# Tuning a minibinder against a nucleotide modification associated domain-containing protein

Target sequence: MTLHSYVIEHDMGFAPNPFHRRCSLAACKPLVRASATLGDYVMGTGTAHNDMRQHLIYWMHIDEIVDFDAYWNDPHFRRKRPVMHGSMAQRHGDNIYHSLPGGGFFQADSFHSQDDGQPDPANRDRDTGRTQRVLLARNFAYYGKHARSIPDEFRGFIKKGPGHRNKFAAANLAYFMEWLLADPARGYIAEPTDWR

Starting binder sequence: MTRQEMIDEAVERFREDPAAYVEAAVARMKDDGEDDDETYVGMFREDLRGGDVAIFREFLDDMDDDQLRAFLAEMRSQ

The predicted pose of the binder on its target:
Amino acid sequence: MTLHSYVIEHDMGFAPNPFHRRCSLAACKPLVRASATLGDYVMGTGTAHNDMRQHLIYWMHIDEIVDFDAYWNDPHFRRKRPVMHGSMAQRHGDNIYHSLPGGGFFQADSFHSQDDGQPDPANRDRDTGRTQRVLLARNFAYYGKHARSIPDEFRGFIKKGPGHRNKFAAANLAYFMEWLLADPARGYIAEPTDWR
Amino acid sequence: MTRQEMIDEAVERFREDPAAYVEAAVARMKDDGEDDDETYVGMFREDLRGGDVAIFREFLDDMDDDQLRAFLAEMRSQ
Repeated sequence: MTLHSYVIEHDMGFAPNPFHRRCSLAACKPLVRASATLGDYVMGTGTAHNDMRQHLIYWMHIDEIVDFDAYWNDPHFRRKRPVMHGSMAQRHGDNIYHSLPGGGFFQADSFHSQDDGQPDPANRDRDTGRTQRVLLARNFAYYGKHARSIPDEFRGFIKKGPGHRNKFAAANLAYFMEWLLADPARGYIAEPTDWR
Repeated sequence: MTRQEMIDEAVERFREDPAAYVEAAVARMKDDGEDDDETYVGMFREDLRGGDVAIFREFLDDMDDDQLRAFLAEMRSQ
């Protein structure tokens, strides 16, 4: 079991997407998505401009990994597709990619497309170029605006710079995981921090 | 300079000479006192050595404005 820790620079409920009883990471973080395996944990912490650098936004316990085509074509994840004229949750659906017969990827009108709904090549290349993996969890806690303050003794689990961190001393990790899992709240707890 | 202007300049400099910036980017990715995590650092380094603009852009997108300003200043000094 490995823990992947990173800073969520823009928490809109897109990556991670905590809606519809599944936490998904289907965009952004290509190196986390490429390296994580079943049974791993992923956690995200907040940003300085929200005064949340020492706050836990979410964690997820990965129980399923699929590629974009499987995610797109599975009826269980149809509600994860964005509806851009809907609610904030619907506008930030993350199920937006499938392969094309000639190569490359379709990109749906989404938070990652251009304002006029046309594909955004920079975001598409970032999301699809390194990996096609979508990380999924039934067991998660997305705190959002109710982010949990992380005790000072665990500050080493907070990524300070860009990227992510996934190597921790085993004894330290065990104590942190006890703290993390001691709170019984699960699922979508509060709105994303960047919703206005 | 706007954030997008900084990203655009950084990407253009990286595109022109990726090798010049690989180790600077790796150094910024690693936190002070972080244990060696050769798997993900190695993946990042090799992607950048290969000129992977998408991975480099993800790295920039992970930075706040102050971090980005500092990194662009370092790129300009190379």

The target is a nucleotide modification associated domain-containing protein from Pseudomonadota, possibly just one domain of it. The 78-residue binder sits across the target's K29–L31 segment, its A122–R130 stretch and its K159–K167 loop. All structures and binding effects here come from computed models of the complex, not from measurements.

Each mutant is built on, and compared with, the best design so far, called the reference.

## K30→R + M43→Y

Binder K30, in a loop, grazes target K159, while M43 in helix 3 rests against target L31. With both replacements present, the binder's hold is predicted to loosen sharply, so neither is kept.

R30 has no lasting contact, and Y43 only brushes target R130. Binder I55 picks up target L31, but binder E58 loses its salt bridge to target K29. Losing the methionine's packing may contribute, though the replacements are not tested separately.

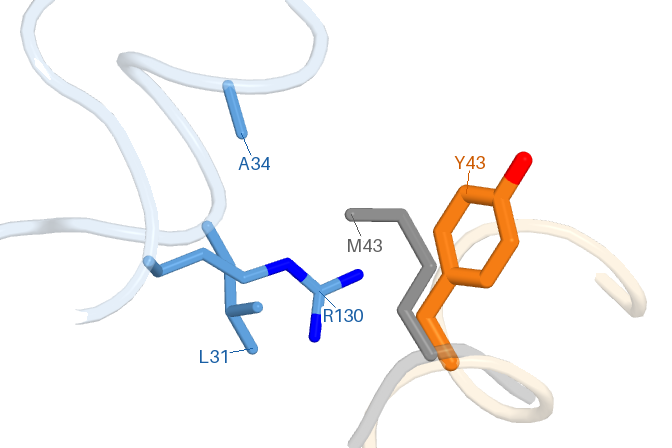
M43→Y, with the old side chain in gray, the new one in orange, and target L31, A34 and R130 in blue. The close-ups each come from a single predicted structure, whose polar contacts are dashed; the text counts only contacts that most of the models share.

## E34→D

Binder loop residue E34 lies against target R165. Relative to the reference, E34→D gives about the same predicted binding, and E34 stays.

D34 forms a salt bridge with that arginine, suggesting that either length of acidic side chain suits this position.

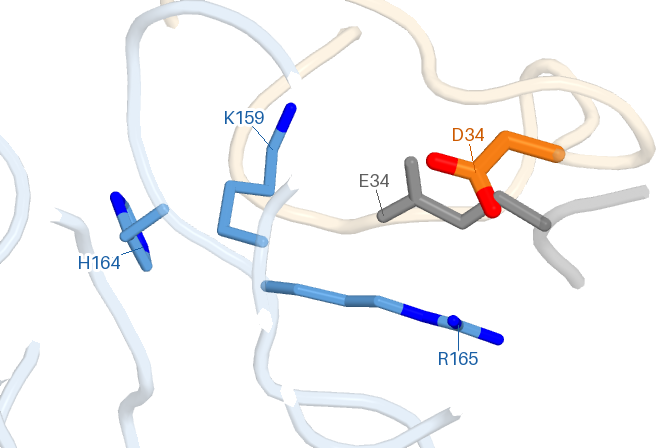
E34→D beside target K159, H164 and R165.

## D47→S + D62→E + Q78→R

Binder D47 in helix 3 pairs with target R130. D62 in helix 4 contacts target K29, P162 and the G163 backbone, while the binder's terminal Q78 has no regular partner. Against the reference, the predicted outcome is a gain, and all three replacements carry forward.

S47 hydrogen-bonds to target R130. E62 keeps the aspartate's contacts, touches target E9 and adds a salt bridge to target R126, while R78 stays unengaged. Binder M43 and I55 gain target S35 and L31 respectively, and binder E58 loses its bridge to target K29. Glutamate's longer reach is a plausible explanation, but its contribution is not isolated.

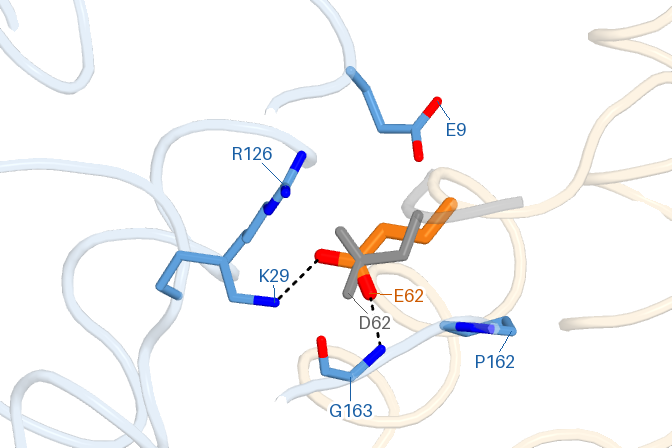
D62→E among target E9, K29, R126, P162 and G163.

## T39→L + I55→E

Binder T39 in helix 3 skims target N166 and K167, and I55 in helix 4 nestles against target P30 and L31. Once these replacements are in, the modelled hold weakens greatly, and the reference stands.

L39 makes no stable contact. E55 trades nonpolar packing for a salt bridge to target R130, and binder D64 gains one to target R53. The new charge pairs probably cannot repay the loss of a hydrophobic contact, although L39 may share the blame.

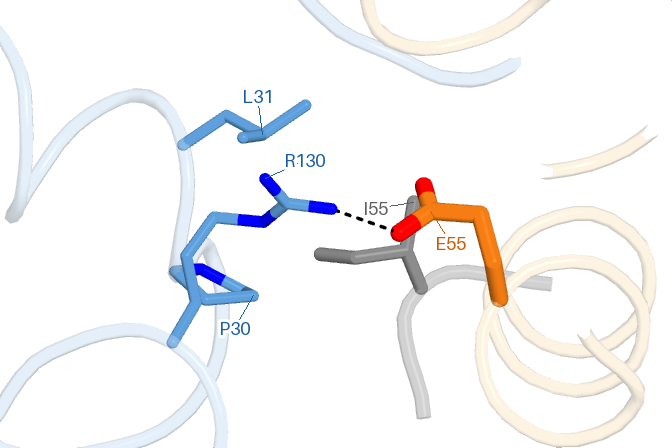
I55→E with target P30, L31 and R130.

## R28→A + E38→P + F44→L

Binder R28 in helix 2 and E38 in helix 3 only just reach target P162 and K167 respectively. F44, also in helix 3, leans on target L31. Compared with the reference, this mutant is predicted to be a far poorer binder and is dropped.

The new residues keep essentially the same partners, so contacts explain little. Proline may disturb the helix, or the smaller A28 and L44 may support the fold less well.

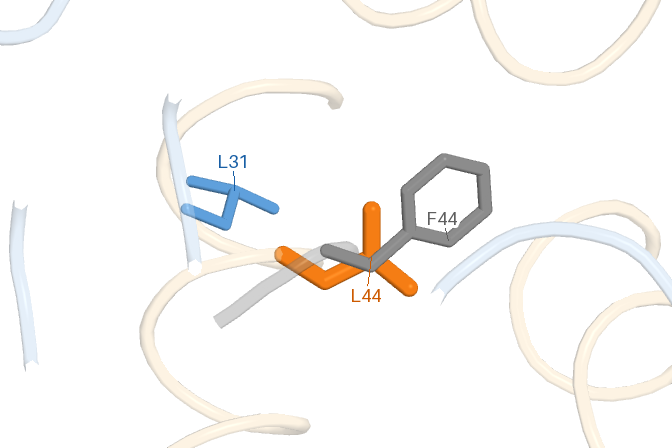
F44→L next to target L31.

## F59→L

Binder F59 in helix 4 sits against target P162. The computed outcome of this single replacement is a large loss against the reference, so F59 stays.

L59 still touches the proline, while binder R57 loses target A122. Aromatic rings stack well against proline, and leucine probably cannot reproduce that fit or fill the same space.

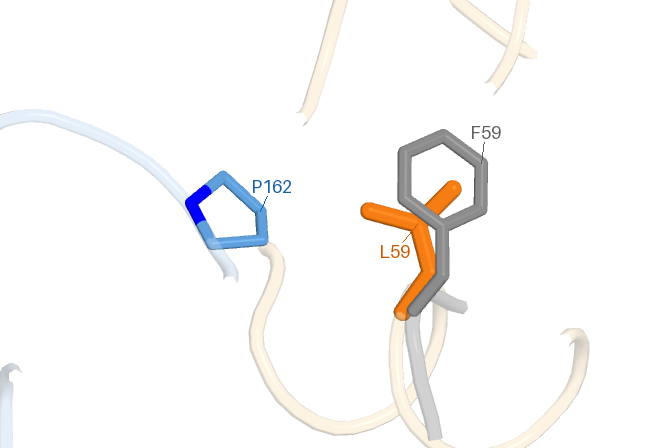
F59→L next to target P162.

## E34→R + F44→V

In the reference, binder E34 forms a salt bridge with target R165, and binder F44 covers target L31. With this pair of replacements, the hold is expected to loosen severely, and both are discarded.

The mutant cannot be placed reliably, so its contacts are unknown. Arginine facing arginine could be repulsive, and valine offers much less packing surface than phenylalanine.

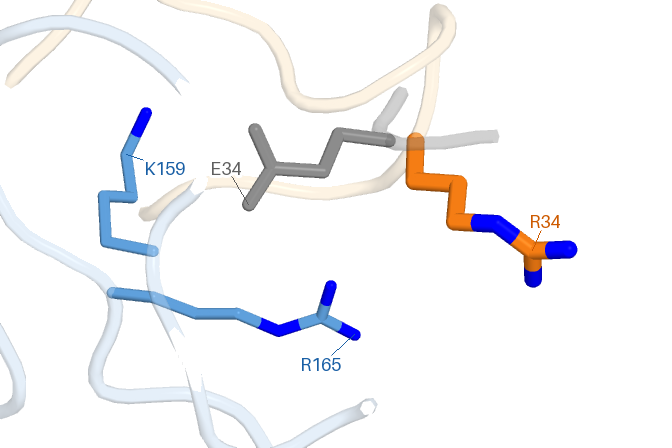
E34→R with target K159 and R165.

## D31→R + R57→G + F59→I

Binder loop residue D31 pairs with target K159 and hydrogen-bonds to the backbone of target K160 and G161. In binder helix 4, R57 meets target A122 and F59 meets target P162. Relative to the reference, predicted binding is far poorer, and nothing carries forward.

No trustworthy binding arrangement emerges. Charge reversal beside the lysines, a helix-weakening glycine and the missing aromatic ring are all possible causes.

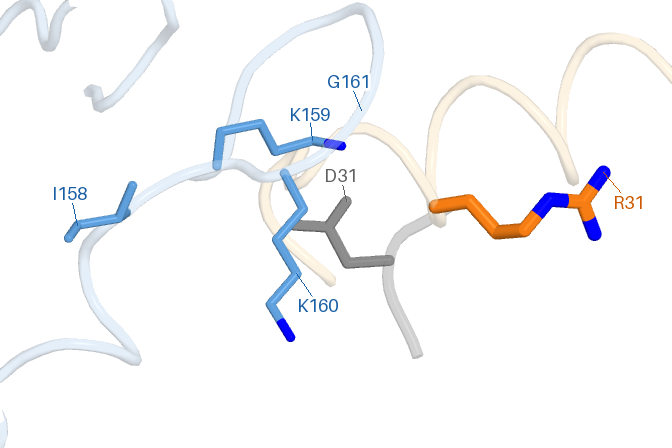
D31→R, with the mutant overlaid on the earlier design's pose, beside target I158, K159, K160 and G161.

## M29→L + D61→E

Binder M29 in helix 2 hydrogen-bonds through its backbone to target K159, and D61 in helix 4 pairs with target R126. Taking the reference as the comparison, the predicted result is a gain, and this mutant becomes the reference.

L29 and E61 make the same interactions as before, so the contacts do not explain the improvement. Glutamate's greater preference for helices might help.

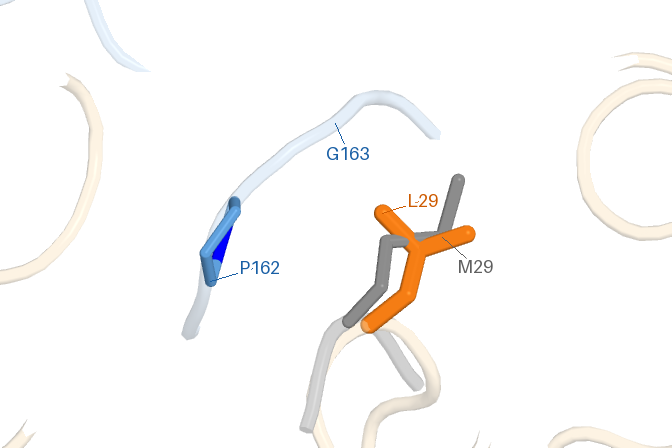
M29→L near target P162 and G163.

## D31→R + E62→W

Binder D31 grips target K159–G161, while binder E62 contacts target E9, K29, P162 and G163. With both replaced, the predicted hold becomes much looser, and the reference is unchanged.

The binder shifts position, and R31 finds no steady partner. W62 lies against target V7, E9, G161 and P162 and hydrogen-bonds to that glutamate, but the bridge to target K29 is gone. Binder E34 also loses target R165. Extra bulk seems a poor substitute for well-placed acids on this basic surface.

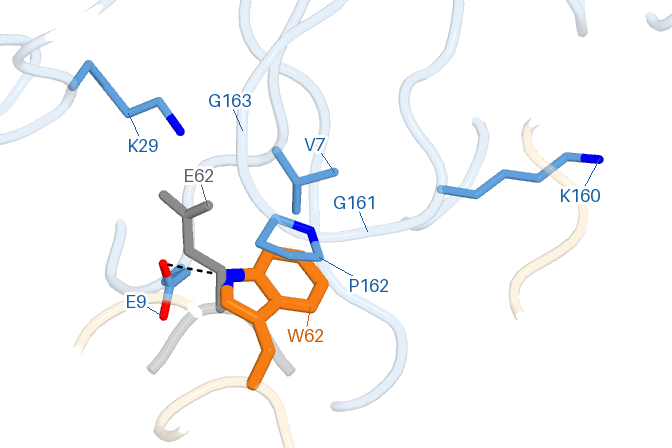
E62→W among target V7, E9, K29 and K160–G163.

## D35→E

Binder loop residue D35 makes only glancing contact with target K167. Relative to the reference, D35→E gives a roughly equivalent binder in the prediction and is not adopted.

E35 has no persistent target contact, and there is probably little to lose here in this reference.

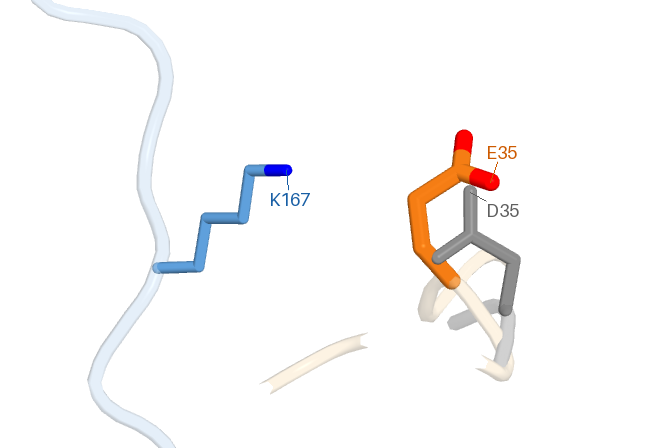
D35→E near target K167.

## E34→W + E62→H

Binder E34 and E62 form salt bridges with target R165 and K29 respectively, and E62 also bonds to the target's G163 backbone. The modelled outcome against the reference is a heavy loss, so both glutamates stay.

The placement is too uncertain to read new contacts. Removing negative charge opposite basic residues is a likely cause, though fitting the rings could also be difficult.

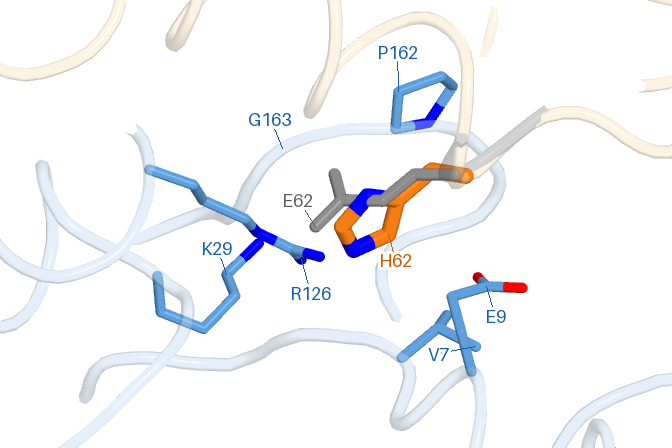
E62→H, with the mutant overlaid on the earlier design's pose, among target V7, E9, K29, R126, P162 and G163.

## Y40→R + A54→K + F59→Y

Binder Y40 in helix 3 lies along target H164 and R165, hydrogen-bonding to the histidine's backbone. In binder helix 4, A54 touches target D125 and F59 touches target P162. With these replacements present, the hold is predicted to slacken drastically, and none is retained.

The model settles on no reliable complex. Added positive charge may oppose the basic site, and the hydroxyl of Y59 may not fit, but these effects cannot be separated.

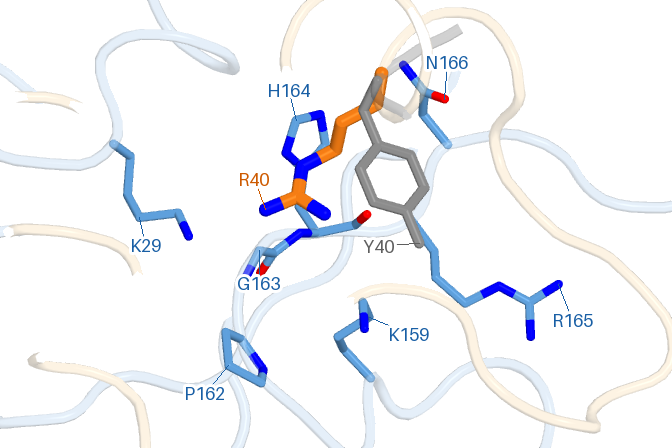
Y40→R, with the mutant overlaid on the earlier design's pose, beside target K29, K159 and P162–N166.

## D31→E

Binder D31 engages both the charge of target K159 and the backbone of target K160 and G161. Compared with the reference, D31→E is expected to bind about equally well, so D31 remains.

E31 keeps the interactions with both lysines and adds a salt bridge to target R165, but lacks the hydrogen bond to target G161. The two changes may cancel.

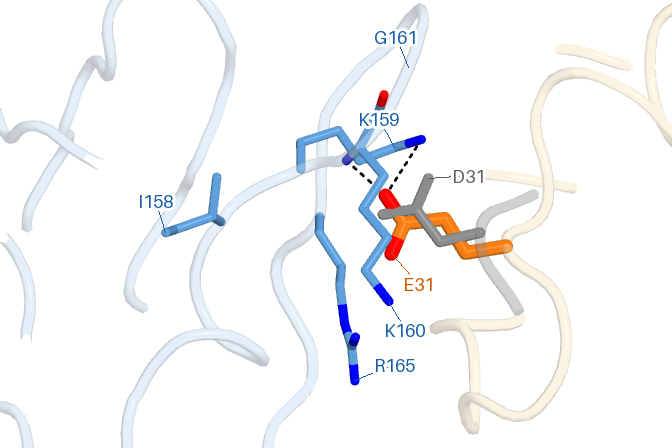
D31→E with target I158–G161 and R165.

## D36→Y

Binder D36 sits in a loop with no consistent target contact. The predicted binding outcome for D36→Y is a gain over the reference, and the replacement is kept.

Y36 hydrogen-bonds to target K159 and lies against both that lysine and target R165. Binder D35 gains a salt bridge to target K167, and binder D37 a hydrogen bond to target N166, although binder Y40 and M43 lose target R165 and L31 respectively. The ring probably suits the long basic side chains and may help seat the surrounding loop.

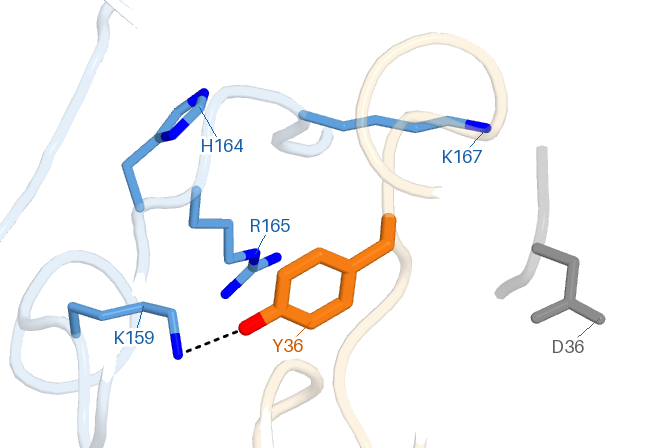
D36→Y, with the old binder overlaid on the new pose, beside target K159, H164, R165 and K167.

## E34→F + F44→W + E61→D

Binder E34 pairs with target R165, F44 rests on target L31, and E61 pairs with target R126. When all three are replaced, the computed hold loosens greatly, and the reference stands.

F34 touches target G156 and R165 without a salt bridge, while W44 and D61 keep their partners. Binder D31 loses its bond to target G161, and binder Y40 loses contact with target L31 and a hydrogen bond to target H164. The larger rings may displace their neighbors, compounding the lost charge pair.

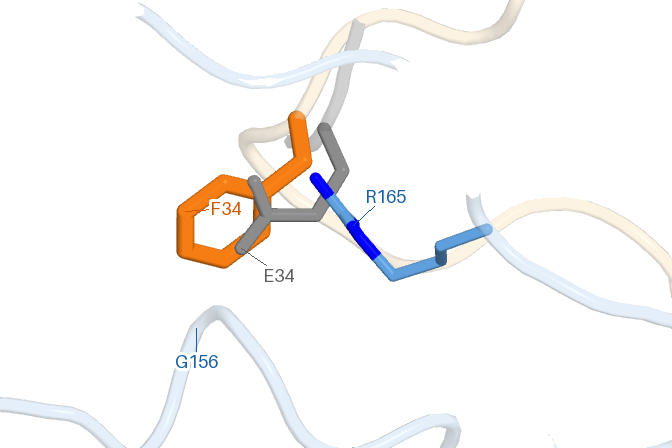
E34→F with target G156 and R165.

## The final design and what the target wants

The best design carries M29→L + D36→Y + D47→S + D61→E + D62→E + Q78→R. Its modelled interface is confident, and it is predicted to bind far better than the starting binder.

Final sequence: MTRQEMIDEAVERFREDPAAYVEAAVARLKDDGEDYDETYVGMFRESLRGGDVAIFREFLEEMDDDQLRAFLAEMRSR

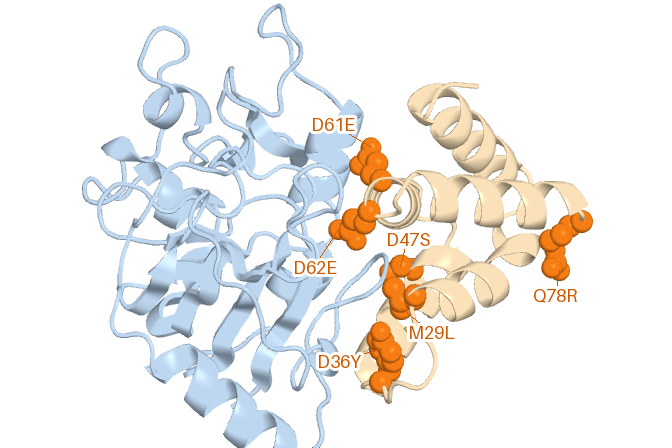
The whole final complex, with the target in pale blue, the binder in pale orange and side chains that differ from the start as orange spheres.

The predictions favor acidic side chains facing the target's lysines and arginines. Binder positions 31 and 34 accept either aspartate or glutamate opposite target K159 and R165. Binder E58, E61 and E62 gather around target R126, with E62 also reaching target K29, although E61 and E62 each arrive alongside other replacements. A small polar residue at binder 47 appears sufficient opposite target R130.

They also favor specific packing: binder F59 on target P162, binder Y36 against target K159 and R165, binder Y40 along target H164, and binder F44 and I55 on the target's P30–L31 patch. Single replacements support F59 and Y36, whereas the evidence for the others comes from combined mutants.

On these predictions, avoid leucine at binder 59, and be wary of positive charge at 31, 34 or 40, rings replacing the acids at 34 or 62, a charge at 55, and resizing F44. Keeping a contact, or even adding a salt bridge, does not guarantee that predicted binding survives.